Side-chain recognition of KhpA by a nanobody

The target is the bacterial RNA-binding protein KhpA: MFKELVEQIAKAIADHPDKVQVTEVVGERTCVLELRVAPEDLGKIIGRQGRTARAIRTILSAAATKQGKRAVLEILE

The starting nanobody, numbered sequentially along its chain, is: EVQLLESGGGLVQPGGSLRLSCAASGRTFDIYAMGWFRQAPGKGREFVATIGVIRGRTYYGDSVKGRFTISRDNSKNTAYLQMNSLRAEDTAVYYCAASEVSIAGKYRPEYYDYWGQGTQVTVSS

A model of the two together, with the target as the first chain:
Amino acid sequence: MFKELVEQIAKAIADHPDKVQVTEVVGERTCVLELRVAPEDLGKIIGRQGRTARAIRTILSAAATKQGKRAVLEILE
Amino acid sequence: EVQLLESGGGLVQPGGSLRLSCAASGRTFDIYAMGWFRQAPGKGREFVATIGVIRGRTYYGDSVKGRFTISRDNSKNTAYLQMNSLRAEDTAVYYCAASEVSIAGKYRPEYYDYWGQGTQVTVSS
């Protein structure tokens, strides 16, 4: 669920959507969505001052709250 | 809305060690990626180390790899920077920082939302 949400957003932004990979790492009440993209897409995913990455995290957090959970975004190379 | 307070700075001889602490208050600590930056006189803020959420992935600046270790204790809402084999060029004000998003490979200050006021580390004989 959260994995697919982050995947769809990242693929919509990336020039190389086939290289988008999302892994969900579940903790007790928190999960981490680990996002990997092609190196040339990293700037688009992050955005100026991190604004795009924060927007993705905000949407992810809203979806997680609906399910009584907390979710955070980690962007990996 | 997290407030950060650094401690543990001071004067140390070359080759010595210090442990910096960053106490967080006001909000849930475990959702933040934590980082350390430093600023020497006349220079910009230099990335030192960061530690992620849950898996606790750690990344270090090239100038400190192998000498510094970042860690966190979520039960105490505290991040730590263990600094070993200190050198004169490590002299700086050290700042703790926190971010709601961890971005590996891109450790620029503008990616961090919350900052402490800094603690001075001086390495001098």

All structures and binding outcomes here are computed predictions, and none has been measured.

R55N, in CDR2 of the starting nanobody, is expected to give a weaker binder. The parent's arginine lies against the target's V25 and forms a salt bridge with its E34. Asparagine makes hydrogen bonds to the target's E34 and E74, but it is short and neutral, and these bonds apparently do not make up for the lost charge pair and packing. The starting design remains the parent.

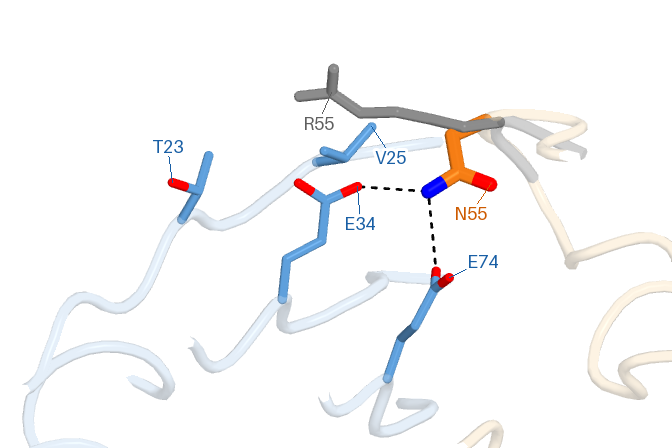
R55N near target residues V25, E34 and E74, with the old side chain in gray, the new one in orange and the target in blue. These views use one predicted model apiece and draw its polar contacts as dashes; the text goes by what most predictions agree on, which may be fewer bonds.

The variant R57F + A104K + E110N is also expected to bind more weakly. In CDR2, phenylalanine keeps the arginine's contact with the target's L76 and removes a positive charge near its R36, but gives up a salt bridge to its E34. In CDR3, K104 and N110 preserve the backbone hydrogen bonds of the residues they replace. The binder's V53 and I54 also lose some packing on the target strand spanning T30 to V32. The missing salt bridge is a plausible cause, though its effect cannot be separated from the rest.

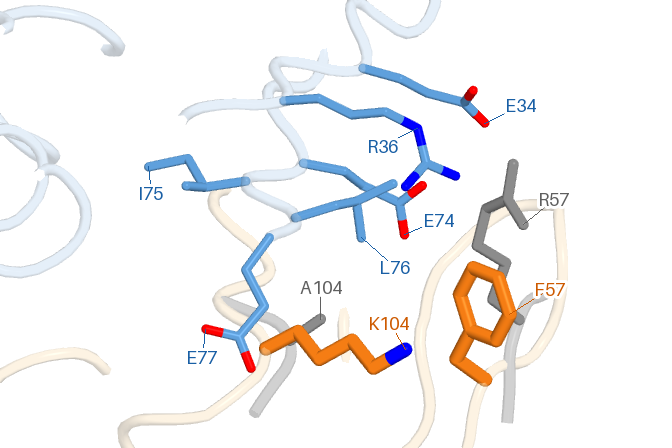
R57F + A104K with target residues E34, R36, I75 and L76.

With G52I + E100D + A104L, the expectation is a weaker binder than the parent. The CDR3 aspartate gains salt bridges to the target's R54 and R57, L104 makes the same contacts as alanine, and I52 in CDR2 only grazes the target's E74. However, the binder's I31 in CDR1 comes away from the target's R70 and V72, and its V53 leaves the target's V32. New charge pairs evidently do not guarantee a gain when nonpolar packing loosens elsewhere.

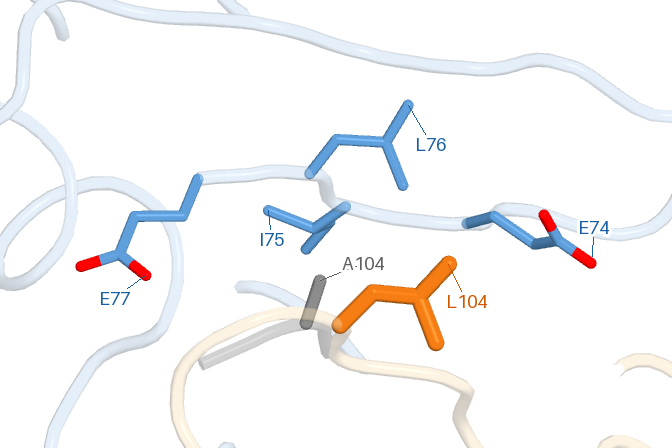
A104L beside target residues E74, I75, L76 and E77.

I31L + R55N + Y59M is expected to weaken binding. Leucine retains the contacts with the target's R70 and V72 and adds T30, while methionine loses the tyrosine's faint contact with the target's L76. N55 again lacks the salt bridge to the target's E34 and now only brushes V25. Since R55N is unfavorable alone, it may account for much of the result.

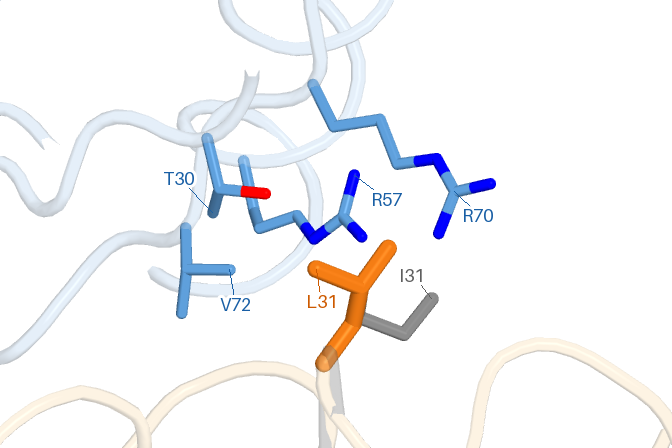
I31L among target residues T30, R70 and V72.

G105R, in CDR3, leaves the expected binding about unchanged. Glycine scarcely reaches the target's terminal E77, whereas arginine rests against it and forms a salt bridge. A charge pair at a flexible chain end may earn little, because both partners must give up mobility and bound water. The replacement is not carried forward.

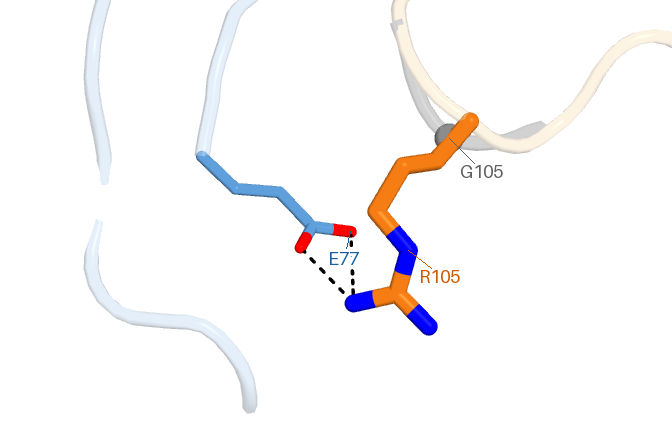
G105R next to the target's E77.

A weaker binder is expected from D30Q + I103P + E110Q. No reliable bound arrangement emerges, so only the parent's contacts can guide an explanation. There, the binder's D30 pairs with the target's R70, I103 rests on the target's I46, and E110 bonds through its backbone to the target's R54. Glutamine cannot keep the salt bridge, and proline may distort the stretch of CDR3 that runs along a target strand.

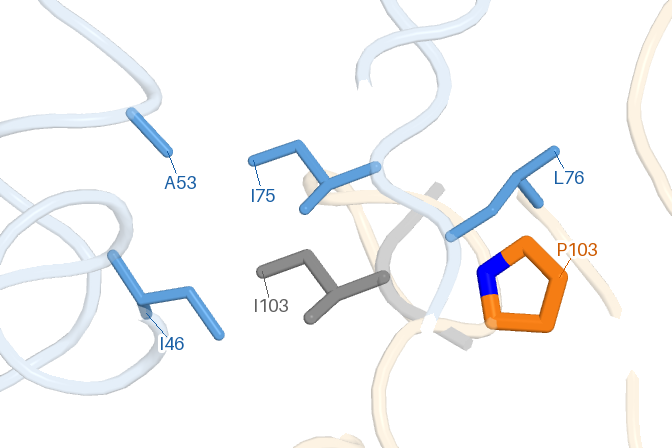
I103P with target residues I46, A53 and I75.

The combination I31M + S102A + Y111S is expected to be a weaker binder. M31 and A102 reproduce the parent's contacts, including the backbone hydrogen bonds from position 102 to the target's L73 and I75. Serine at CDR3 position 111 keeps a backbone bond to the target's R54 but cannot cover I46, Q49 and G50 as the tyrosine does. Loss of that aromatic surface is the likeliest explanation, although it is not tested alone.

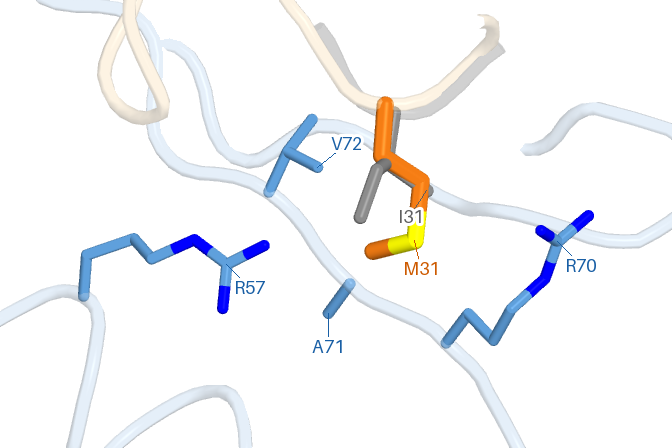
I31M near target residues R57, R70 and V72.

R57A + Y111R + Y112K is expected to bind far more weakly, and its position on the target is uncertain. Alanine cannot supply the salt bridge to the target's E34, and the ring at binder position 111 is gone. The new arginine and lysine would also bring positive charge toward the target's R54, which the parent's Y112 lightly touches. Any of these changes could contribute.

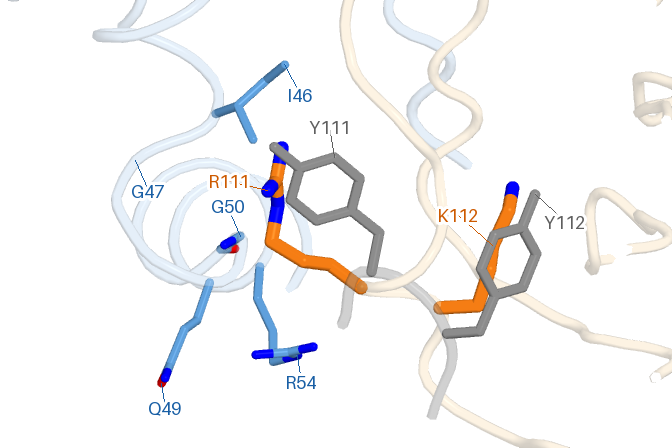
Y111R + Y112K with target residues I46, Q49, G50 and R54.

For V53A, in CDR2, binding is expected to stay much the same. Alanine loses the valine's contact with the target's V32 but still touches V72. Other binder residues adjust: I54 trades the target's C31 for V72, R57 gains a salt bridge to E74, and V101 reaches I75. These shifts may offset the smaller side chain. The parent keeps its valine.

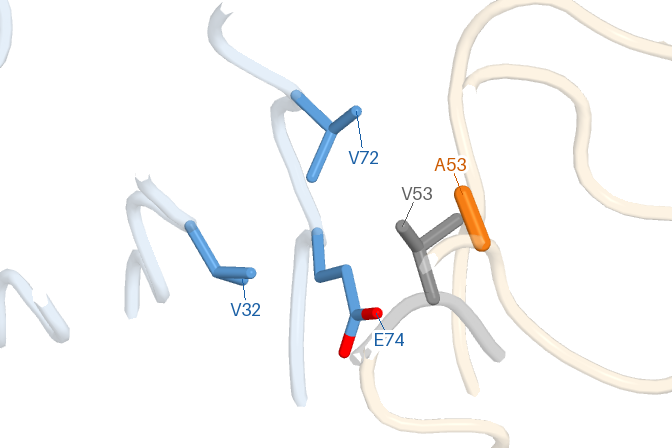
V53A facing target residues V32, V72 and E74.

The variant I54L + V101I + R108S is expected to be a stronger binder. Leucine in CDR2 stays on the target's V32 but exchanges T30 and C31 for V25 and G27 on the neighboring strand. I101 in CDR3 keeps contact with the target's A53, R54 and L73, and the binder's I103 now reaches I75. Position 108 has no lasting contact before or after. A better nonpolar fit may outweigh the loss of E110's backbone bond to the target's R54 and of Y111's contact with its I46, but no single replacement can be credited. This variant becomes the parent.

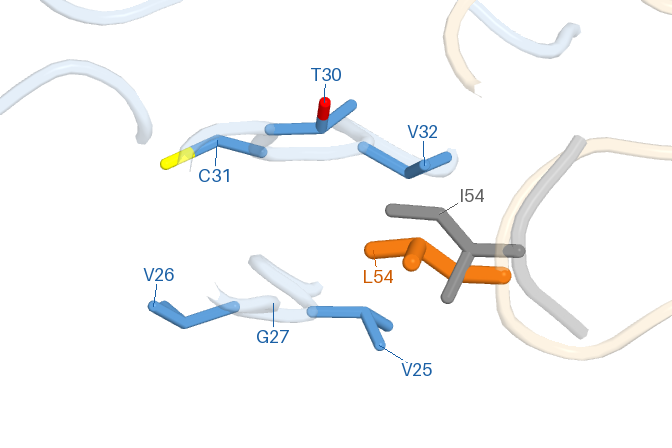
I54L with target residues V25, G27, T30, C31 and V32.

Against this new parent, R57V + S102D + I103R is expected to be a far weaker binder. The complex cannot be modelled with confidence, but the chemistry suggests reasons. Valine removes a salt bridge to the target's E34, aspartate would sit beside the like-charged E74 of the target, and arginine puts a charge where isoleucine lay on the target's nonpolar I46 and I75.

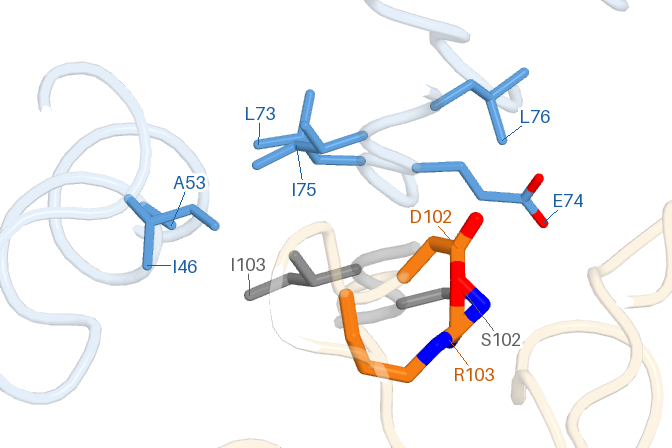
S102D + I103R near target residues I46, L73, E74 and I75.

I31V is expected to bind about as well as the parent. Valine touches the target's R70 and V72 just as isoleucine does, which suggests that the extra carbon adds little at this CDR1 site. The parent is unchanged.

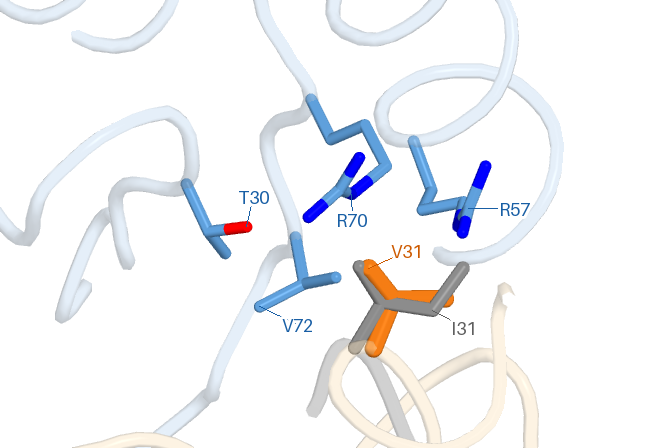
I31V beside target residues T30, R70 and V72.

Much weaker binding is expected for I31F + R57K + S102I. Phenylalanine touches the target's T30 and R70 but no longer V72. Lysine, despite keeping the positive charge, makes no persistent contact, losing both E34 and L76 on the target. I102 retains the backbone bond to the target's I75 but not the one to L73. All three CDRs are disturbed, and the lysine hints that position 57 depends on arginine's reach and shape as well as its charge.

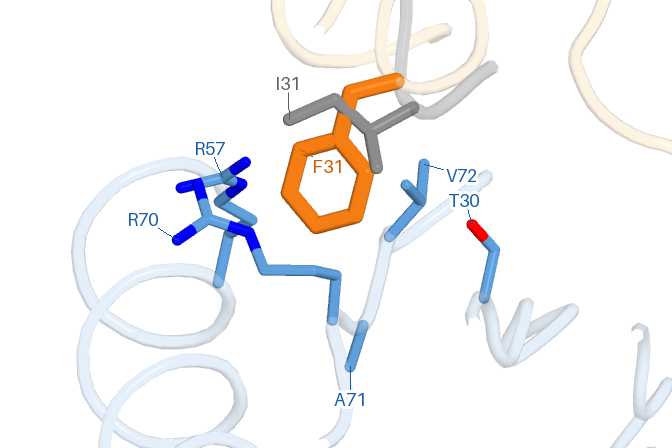
I31F with target residues T30, R70 and V72.

S102Y is expected to make a stronger binder. Serine touches the target's E74 and bonds through its backbone to L73 and I75. Tyrosine gives up the L73 bond but extends across both E74 and L76, while the binder's I101 gains contact with the target's I75. The broad ring probably covers a strand surface that serine leaves exposed, and neither alanine nor isoleucine reached L76 in earlier variants. The replacement joins the parent.

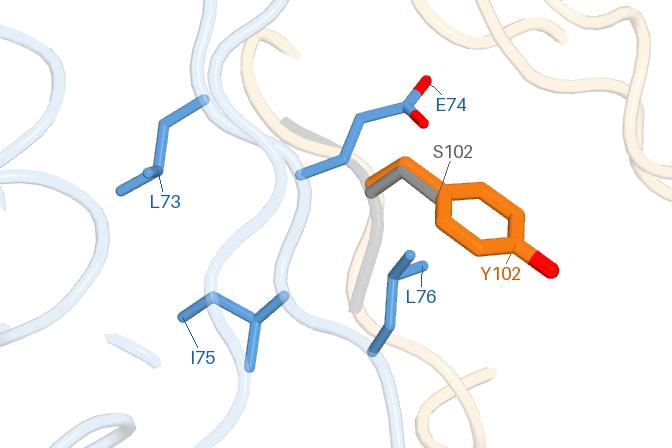
S102Y along target residues L73, E74, I75 and L76.

R27Q + L54F + A104G is expected to be a far weaker binder than the updated parent. Binder position 27, in CDR1, makes no stable contact in either form, and phenylalanine touches the same target residues as leucine. Glycine keeps the backbone bond to the target's I75 but loses alanine's contact with L76. The binder's I101 also leaves the target's L73 and I75, and its V53 leaves V32. A more flexible CDR3 and a crowded CDR2 could both play a part.

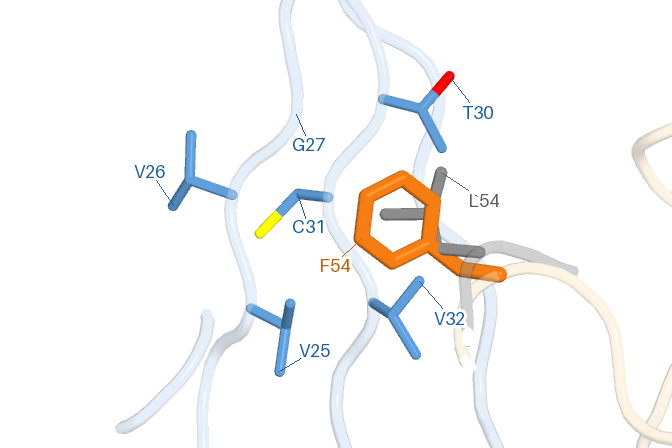
L54F, from the combined variant, with target residues V25, G27 and V32.

A104I alone is expected to weaken binding greatly. Isoleucine preserves the backbone bond to the target's I75 and the contact with L76, and adds one with E77. Yet the binder's Y102 loses the target's L76, and its I101 loses I75. The branched side chain seems to gain its own contact by displacing its neighbors. Together with the glycine, leucine and lysine variants, this suggests that alanine is about the right size.

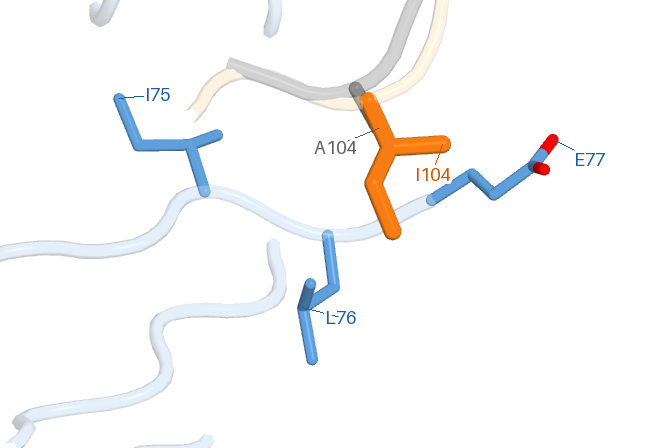
A104I against target residues I75, L76 and E77.

On its own, L54F gives what is expected to be a weaker binder. The ring keeps leucine's contacts with the target's V25, G27 and V32 and adds V26, but the binder's V53 again loses V32. That contact was dispensable in V53A, so the contacts explain the result only partly, and the ring may simply fit less well. The penalty is smaller than for R27Q + L54F + A104G, implying an added cost from the other replacements, more plausibly the glycine.

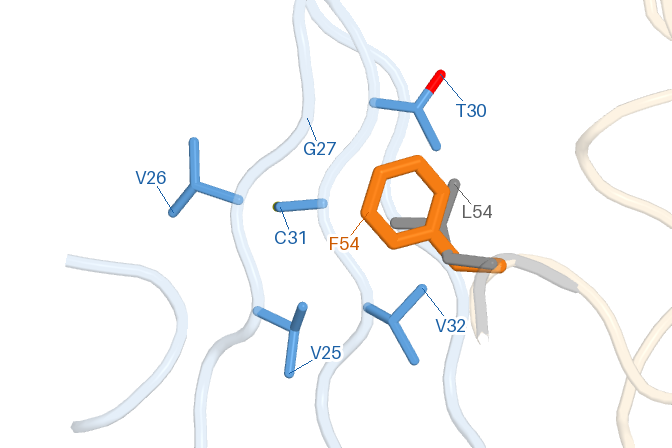
L54F alone, with target residues V25, V26, G27 and V32.

R55L is expected to bind more weakly than the parent. Leucine maintains contact with the target's V25 but cannot form the salt bridge to E34, and the binder's I101 loses touch with the target's R57. Since neither polar asparagine nor nonpolar leucine substitutes for it, arginine probably serves through its length and charge together.

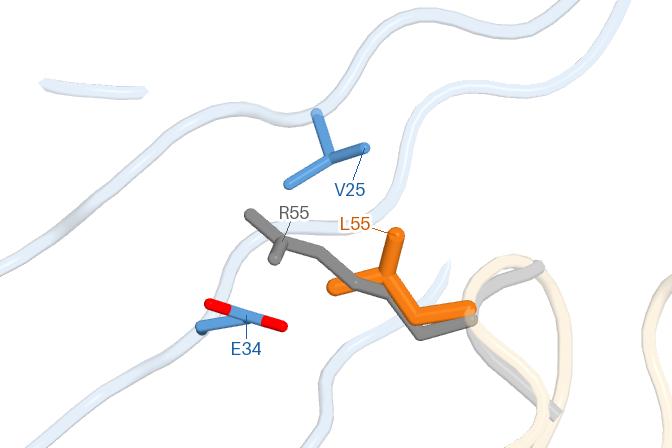
R55L near target residues V25 and E34.

The best design overall carries I54L + V101I + S102Y + R108S. It is expected to be a far stronger binder than the starting nanobody, although its modelled interface is only moderately certain. Its sequence is: EVQLLESGGGLVQPGGSLRLSCAASGRTFDIYAMGWFRQAPGKGREFVATIGVLRGRTYYGDSVKGRFTISRDNSKNTAYLQMNSLRAEDTAVYYCAASEIYIAGKYSPEYYDYWGQGTQVTVSS

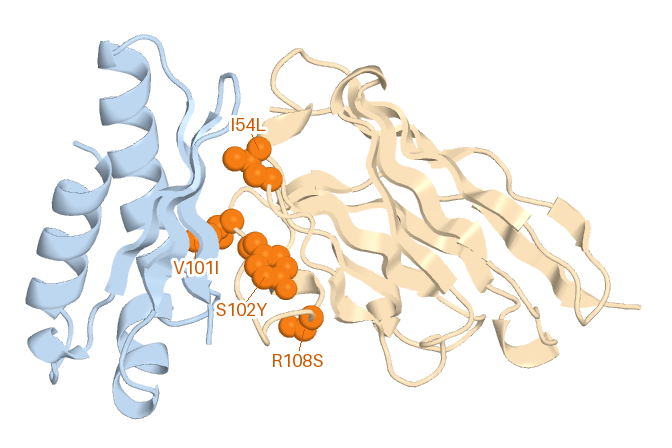
The final complex, with the target in pale blue, the binder in pale orange and the side chains that differ from the start as orange spheres.

For KhpA, the predictions favor a CDR3 that lies along the target strand from L73 to L76 and bonds to the backbone of I75. Binder positions 101 and 103 suit aliphatic side chains, which meet the target's A53, L73, I75 and I46. Position 102 favors tyrosine across the target's E74 and L76, with a small alanine at 104 leaving it room. The binder's Y111, covering the target's Q49 and G50, also appears worth keeping.

In CDR2, the predictions favor leucine over phenylalanine at 54, against the target's V25 and V32, and arginines at 55 and 57 to pair with its E34, with firmer evidence for 55. Binder position 31 accepts valine or isoleucine and 53 accepts alanine or valine, while D30 and D113 pair with the target's R70 and R54. The changes to avoid are removing the CDR2 arginines, adding bulk at 104 and, judging from combined variants, placing charge or proline at 103. An added contact offers little predicted benefit when it lies at the target's chain end or disturbs neighboring packing.